# Fitting a nanobody to a bacterial GIY-YIG domain protein

A protein surface that mixes oily side chains with charged ones poses two problems at once. A binder must cover the hydrophobic groups closely enough to exclude water, while leaving each polar group either solvated or paired. Here that surface belongs to a bacterial GIY-YIG domain-containing protein, and the binder is a 120-residue nanobody.

Target sequence: MKQRKFYVYIITNKNNTTFYIGVSDNLMRRMFEHRNELIDGFSKKYQLHKLVYFEEFNYIYNAIRREKQLKNWHRDWKINLIKKDNPNFKDLSEEWFEEMPKQVRHDKKRDSEISSG

Starting nanobody: QVQLQESGGGLVQPGGSLRLSCAASGSSISNYYVGWYRQDPGKGRELVALIFSDDVAYYAGSVKGRFTISRDNAKNTVYLEMSSLKPEDTAVYYCNALLLGRRGNAEGFWGQGTQVTVSS

The predicted pose of the binder on its target:
């Protein structure tokens, strides 16, 4: 049985002007969902597709506490945190996925099937 | 290091069915996310289906309701069950397995591909 890990992460838009902090137990799946705009809300509205920071935790409550902490930080504190290991604000997930097929014209994201166990 | 081998492709009539297999060797695939991709000659690869390490799956709209991706960790194999096949499903199908490292580095592997041809 594999050990569960939890991630606190920061995503942003192309111009690094809007930030979103989230928590997930499957970072690759969550980034797939963000990049394909499969999650309604703030991150979809502002097209936050670029993963600029994440932290791994063994326990969910530590990840939730960190998420709340980061959400309360001033913007420049978040920027300084990101710059420590990612000074150029590279998309850390850039090579994780091939581009989704074009299912255009009728907003294919609404027609995408999502299976959950 | 993981090595992937696809099988199960072939020639089938429209409306027919095939099951593709992506057999992994060298390491367990249980922590990887695995995708099936397809490619026409001269084009980029197109995502068809993904299954994540928590068994959550996603499908391209063009295959919704016709294809099913599944994982059998005991056999170290991922499957793509294809039904109601159409001529536009004709392509070389590849599996890709990727594992996330702690710092965002990803270790990924592609299979050699298997041809699916849907023609009357």
């Amino acid at each position: 049985m594999k050990q569960r890990k939890f991630y606190v992460y920061i995503i942003t838009n192309k111009n690094n002007t809007t930030f979103y902090i989230g928590v997930s137990d499957n970072l690759m799946r969550r980034m797939f969902e963000h990049r394909n705009e499969l999650i309604d809300g703030f991150s979809k509205k502002y097209q936050l597709h670029k993963l600029v920071y994440f932290e791994e935790f063994n326990y969910i409550y530590n990840a939730i506490r960190r998420e709340k902490q980061l959400k309360n930080w001033h913007r420049d504190w978040k920027i300084n945190l990101i710059k420590k290991d990612n000074p150029n604000f590279k998309d850390l997930s850039e090579e994780w996925f091939e581009e989704m097929p074009k299912q255009v014209r009728h907003d294919k994201k609404r027609d995408s099937e999502i299976s959950s166990g | 290091q993981v090595q992937l081998q696809e099988s199960g492709g072939g020639l089938v009539q429209p409306g027919g069915s095939l099951r593709l297999s992506c057999a992994a060797s060298g390491s367990s695939i249980s922590n990887y996310y695995v995708g099936w991709y397809r490619q026409d000659p001269g084009k980029g690869r197109e995502l068809v289906a993904l299954i994540f390490s928590d068994d959550v799956a996603y499908y391209a709209g063009s295959v919704k309701g016709r294809f099913t991706i599944s994982r059998d960790n005991a056999k170290n194999t991922v499957y793509l069950e294809m039904s109601s096949l159409k001529p536009e499903d004709t392509a070389v199908y590849y599996c890709n397995a990727l594992l996330l490292g702690r710092r965002g580095n990803a270790e990924g592997f592609w299979g050699q591909g298997t041809q699916v041809t849907v023609s009357s």

All structures and outcomes here are computed, and none has been confirmed by experiment. Numbering runs sequentially along each chain and follows no antibody scheme. Each design makes one or more swaps in the template, meaning the best nanobody so far, and is judged against it.

## Y58->R

Once Y58->R is made, the predicted interaction with the target is undermined. In the template, this CDR2 tyrosine lies against target R29, F32, E33, L38 and I114, and forms a hydrogen bond with E33. Arginine keeps the F32 contact and makes a salt bridge with E33, but the other packing goes, and the shifted binder loses the contact between its L47 and target P101. A charge pair seems to be poor compensation for a broadly seated ring, so Y58 stays.

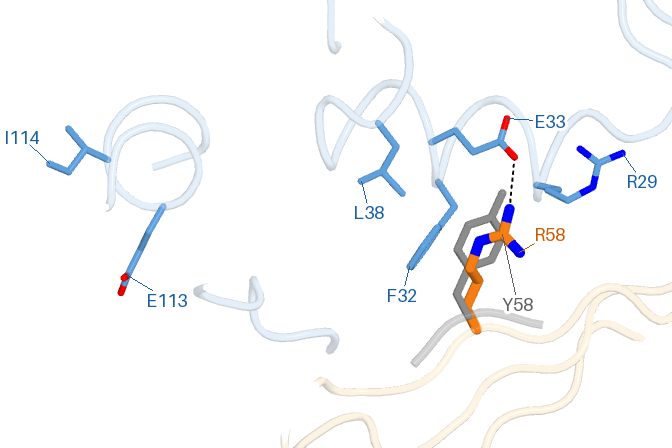
Y58->R, with the old side chain in gray, the new one in orange, and target residues including R29, F32, E33 and L38 in blue. Each close-up shows one of several predicted models, with close polar atoms joined by dashes; only those that persist from model to model count as bonds in the text.

## S53->L

S53->L likely makes the nanobody a far looser binder than the template. S53, in CDR2, forms hydrogen bonds with target K2 and N26. Leucine is bulkier and has no hydroxyl, which may suit it poorly to this polar spot. The design has no reliable modelled pose, so its new contacts cannot be read.

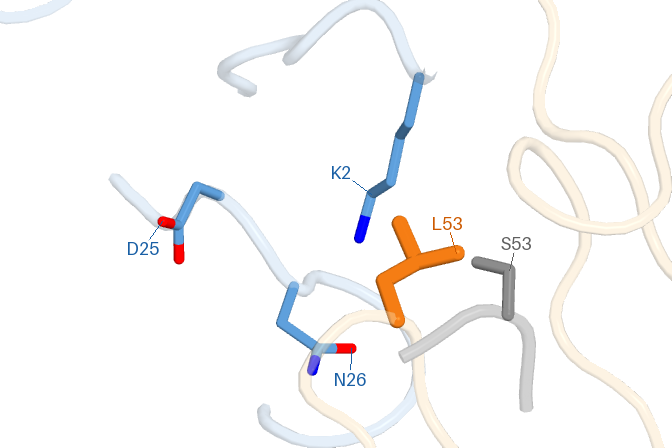
S53->L beside target K2, D25 and N26.

## Y58->L/A106->I

What Y58->L/A106->I produces is much weaker predicted binding. Leucine removes the ring that rests on target F32 and its neighbors, along with the hydroxyl that bonds to target E33. In CDR3, isoleucine adds bulk where A106 meets target W96. No dependable pose emerges, and the loss cannot be assigned to either swap alone.

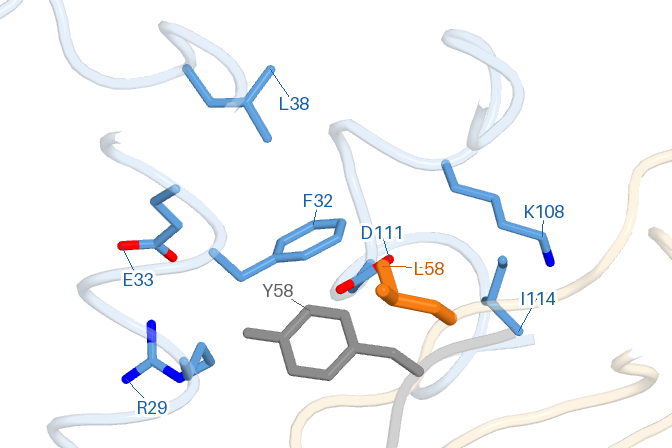
The Y58->L swap near target R29, F32, E33, L38 and I114.

## F52->L/A106->G

As a result of F52->L/A106->G, a great deal of predicted affinity is lost. F52 in CDR2 sits against M28, R29 and F32 on a target helix, while A106 touches target W96. Both swaps remove nonpolar surface, and glycine can also make a loop more flexible. Either could contribute, and the binder cannot be placed with any certainty.

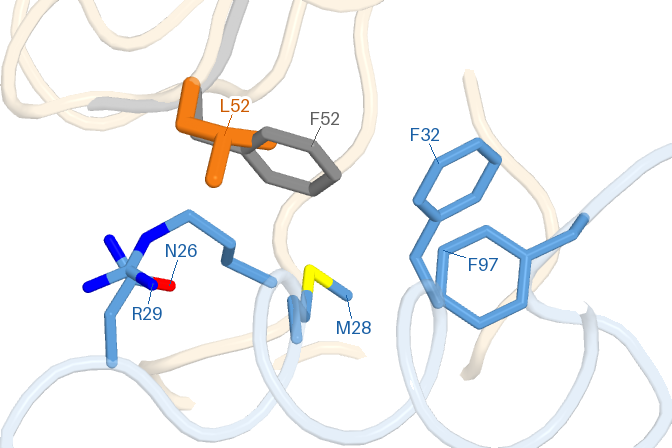
The F52->L variant laid onto the earlier pose, with target M28, R29, F32 and F97.

## L99->M

The calculations indicate that L99->M favors complex formation. This CDR3 residue only grazes target M28, whether it is leucine or methionine, so its own contacts do not explain the gain. The pose shifts, however, and the neighboring binder residue L100 gains a contact with target Y7. The unbranched methionine may help indirectly, by letting the loop settle differently. This design becomes the template.

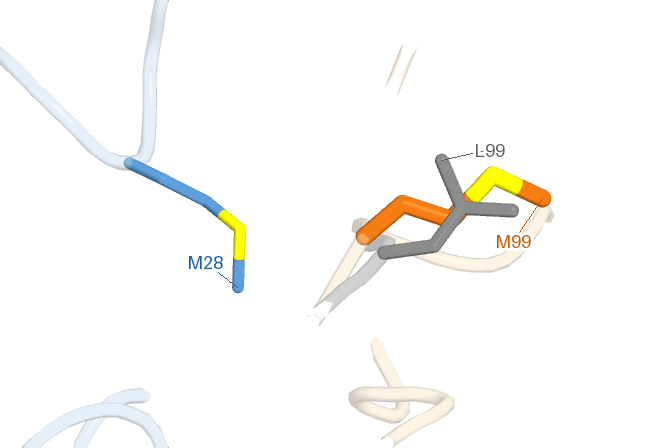
L99->M next to target M28.

## A106->V

Note that A106->V is expected to leave the complex about as stable as before. Valine rests on target W96 just as alanine does. The binder moves, and its framework residues Y37 and W110 both lose touch with target E98. The position appears to have room for a small branched side chain without any net benefit, and the template keeps alanine.

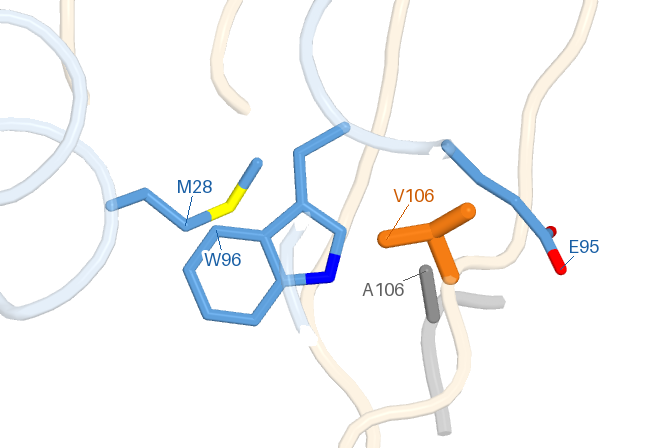
A106->V with target M28, E95 and W96.

## S53->D/M99->L

Once S53->D/M99->L is made, the modelled interaction is severely undermined. Aspartate keeps the hydrogen bond to target N26 and adds a salt bridge with target K2, while binder residue 99 still only brushes target M28. In the shifted pose, binder L98 also gains packing against target M28 and W96.

These contacts look favorable and do not account for the loss. One swap undoes the earlier gain, and the other puts a negative charge beside binder D54, which may be costly. Their shares cannot be separated, and neither is kept.

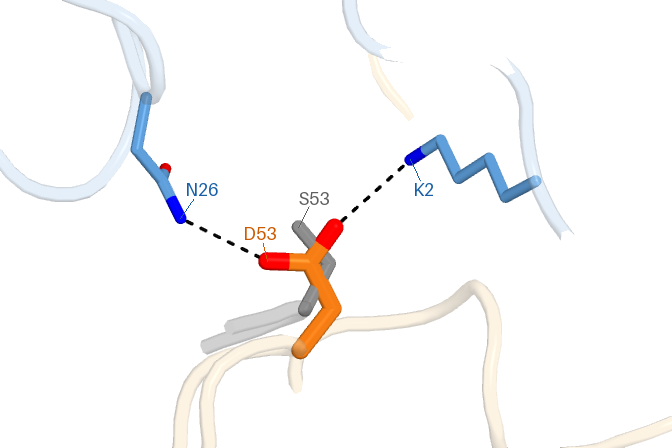
The S53->D swap with target K2 and N26.

## Y58->W/Y59->D

Y58->W/Y59->D likely makes the nanobody a looser binder. Tryptophan retains only the contact with target F32, giving up the tyrosine's packing on target E33, L38 and I114 and its hydrogen bond to E33. Next door in CDR2, Y59 hardly reaches target V104, and aspartate finds no lasting partner.

The pose also changes. Binder L98 gains packing, but other contacts go, including the hydrogen bond from binder Y33 to the target W96 backbone. A larger ring may fit position 58 poorly, although the second swap clouds that reading.

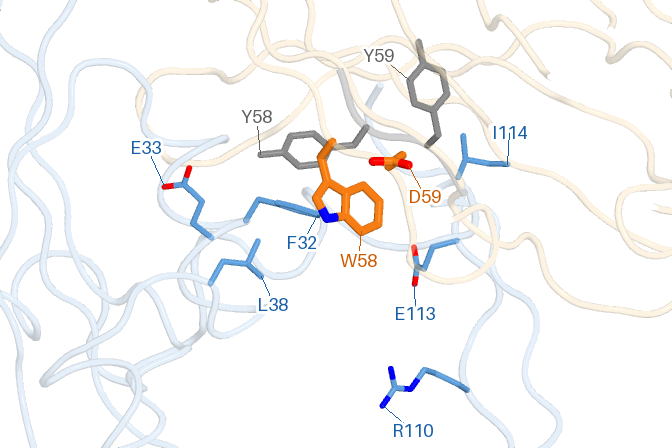
Y58->W/Y59->D near target F32, E33, L38 and I114.

## S53->W

What S53->W produces is far weaker binding in the prediction. The template's serine forms a hydrogen bond with target N26, whereas the tryptophan design yields no trustworthy pose. Leucine fares similarly, which suggests that this position has little tolerance for large hydrophobic groups.

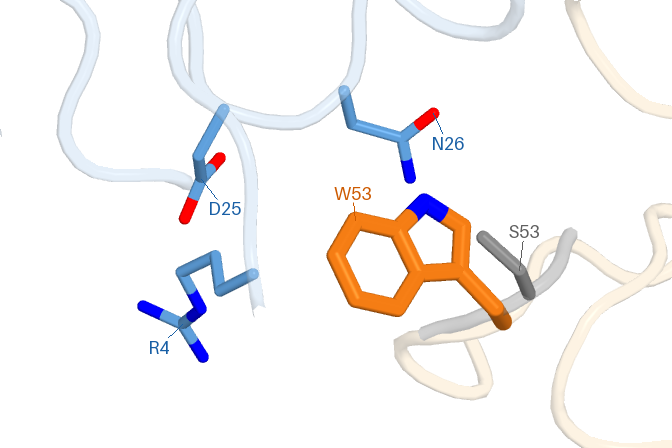
S53->W beside target R4, D25 and N26.

## L50->K

As a result of L50->K, computed affinity is lost. Lysine still touches target F32 from this CDR2 position, but the interface rearranges around it. Binder Y33 leaves target F97 and the W96 backbone for N26, and binder Y37 trades its packing on target E98 for a hydrogen bond to target E99. Plausibly, a charged group is hard to accommodate beside the F32 ring, where leucine can shed water cheaply. L50 stays.

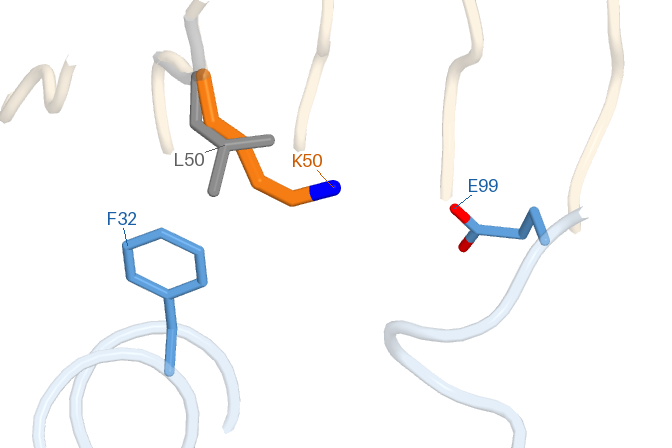
L50->K with target F32 and E99, showing the old binder laid onto the new pose.

## F52->L

The calculations indicate that F52->L strongly disfavors complex formation. In the current template, the phenyl ring contacts target M28, R29, F32 and F97, and with leucine no convincing pose is found. Made without A106->G, the swap is enough on its own to cause a large loss. Leucine is also hydrophobic, so the size and flat face of the ring probably matter.

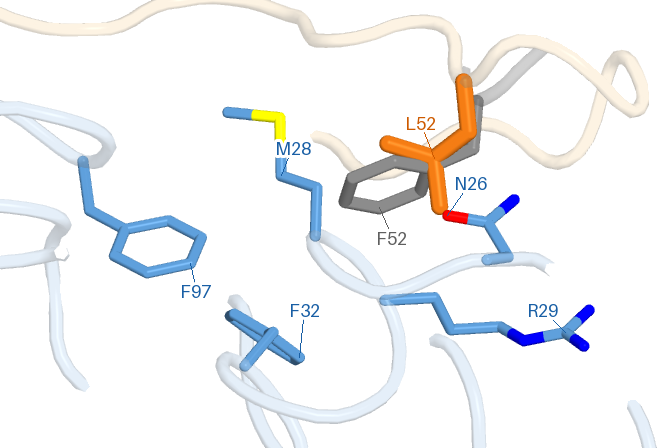
F52->L among target N26, M28, R29, F32 and F97.

## G104->Y/A106->V

G104->Y/A106->V is expected to strengthen the complex. G104 in CDR3 has no side chain and merely skims target F54, L92 and W96, whereas tyrosine packs against F54 and L92. Valine maintains the contact with target W96, and binder R103 gains a salt bridge with target D85.

Because A106->V alone is about neutral on the same template, the tyrosine probably supplies the gain by covering more hydrophobic surface, though the two could cooperate. Both swaps pass into the template.

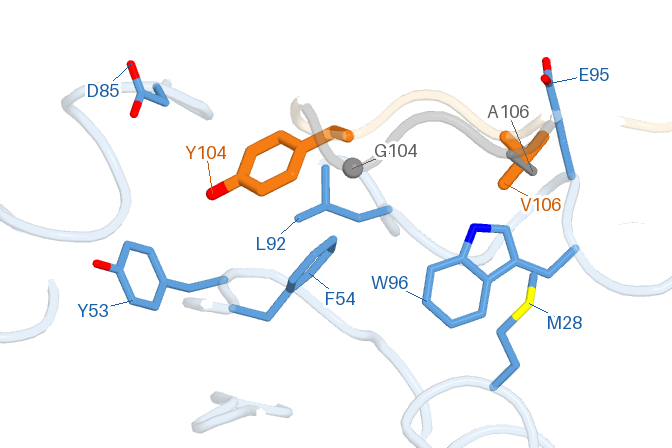
G104->Y/A106->V with target F54, D85, L92 and W96.

## Y33->A

Once Y33->A is made, the predicted interaction is strengthened. This CDR1 tyrosine contacts target M28 and F97 and forms a hydrogen bond with the target W96 backbone, while alanine scarcely reaches M28. The binder resettles, however, bringing its L50 against target F97 and its L98 against target M28.

The two leucines thus take up the surfaces that the ring leaves. One inference is that the tyrosine, despite its contacts, obstructs a better overall fit. A33 is carried forward.

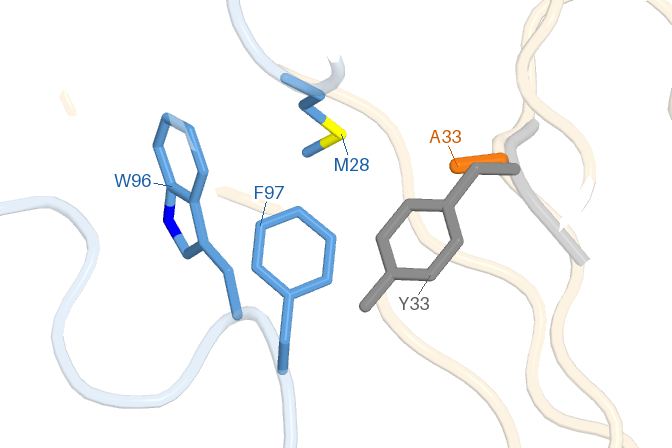
Y33->A facing target M28, W96 and F97.

## L98->V

L98->V likely makes the binder neither tighter nor looser. Leucine at this CDR3 position spans target M28 and W96, and the shorter valine keeps only M28 as the pose adjusts. The W96 contact seems dispensable here, perhaps because other CDR3 residues also cover that ring. The template retains leucine.

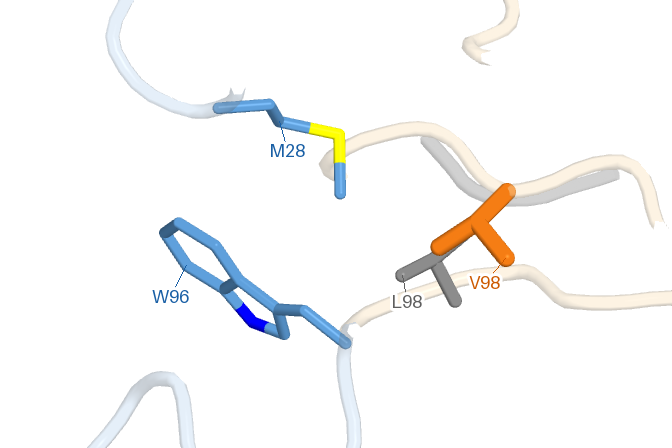
L98->V with target M28 and W96.

## D54->Y/R103->T

What D54->Y/R103->T produces is weaker modelled binding. Although D54 in CDR2 lies near the like charge of target D25, it makes a salt bridge with target R29 and a hydrogen bond with target N26. Tyrosine exchanges these for packing and a hydrogen bond with target R4. In CDR3, R103 has only a glancing contact with target F54 in this template, and threonine has no stable one.

As the binder shifts, its Y104 gains contacts, but L50 and F52 lose target F97, and L98 loses target W96. Losing the aspartate's polar partners is a plausible cause, though the pair does not isolate it. Neither swap is kept.

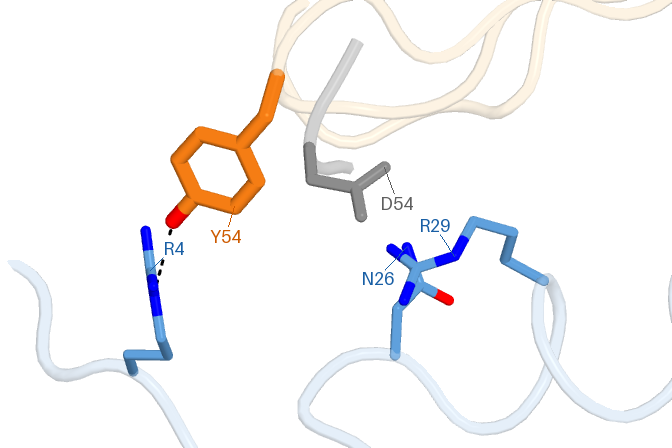
The D54->Y swap near target R4, N26 and R29.

## F52->I

As a result of F52->I, predicted affinity falls sharply. The swap removes the ring that lies among target M28, R29, F32 and F97, and no credible pose remains. Isoleucine branches differently from leucine yet also brings a large loss, which supports the idea that this site needs a broad aromatic surface.

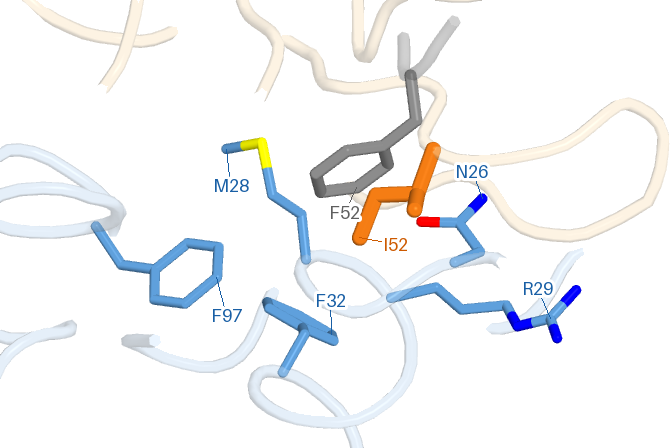
F52->I among target N26, M28, R29, F32 and F97.

## Y104->V

The calculations indicate that Y104->V disfavors complex formation. The binder's tyrosine bridges target F54 and L92, whereas valine, in a shifted pose, reaches only L92. Both glycine and valine do less well here, suggesting that the side chain must be long enough to cover both partners. Tyrosine stays.

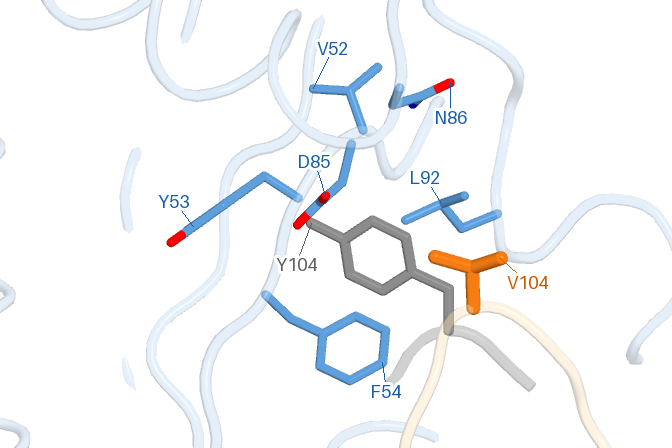
Y104->V near target V52, Y53, F54, D85 and L92.

## The resulting nanobody: Y33->A/L99->M/G104->Y/A106->V

The best design overall carries these four swaps and is predicted to bind far better than the starting nanobody, with a confidently modelled interface.

Final sequence: QVQLQESGGGLVQPGGSLRLSCAASGSSISNYAVGWYRQDPGKGRELVALIFSDDVAYYAGSVKGRFTISRDNAKNTVYLEMSSLKPEDTAVYYCNALMLGRRYNVEGFWGQGTQVTVSS

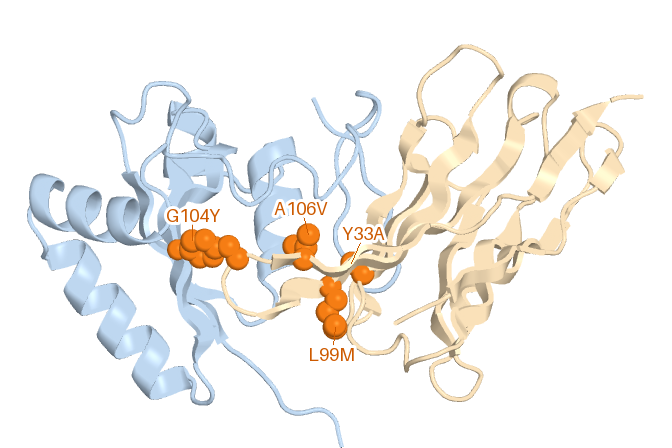
The whole final complex, with the target in pale blue, the binder in pale orange, and the side chains that differ from the start as orange spheres.

## What this target wants from a binder

The predictions favor a CDR2 that covers the target helix bearing M28, R29, F32 and E33. Phenylalanine at binder position 52 is the clearest requirement, and tyrosine at 58 supplies both broad packing and a hydrogen bond. Around them, the preferred residues are a nonpolar L50, a small polar S53 and, less certainly, an acidic D54 paired with target R29.

In CDR3, the predictions favor hydrophobic coverage. Binder Y104 spans target F54 and L92, and binder L100, which is never varied, contacts target Y7, L27, M28, F54 and W96. Methionine is preferred to leucine at binder position 99, apparently indirectly, while 98 accepts leucine or valine and 106 accepts alanine or valine. In CDR1, a small residue at 33 seems to let neighboring leucines close onto the target.

The changes to avoid, by these predictions, are smaller aliphatic groups at 52, bulky hydrophobic ones at 53, a positive charge at 50 or 58, and a short side chain at 104. On this surface, an added salt bridge or hydrogen bond does not guarantee a gain, and the fit of the whole interface appears to count for more.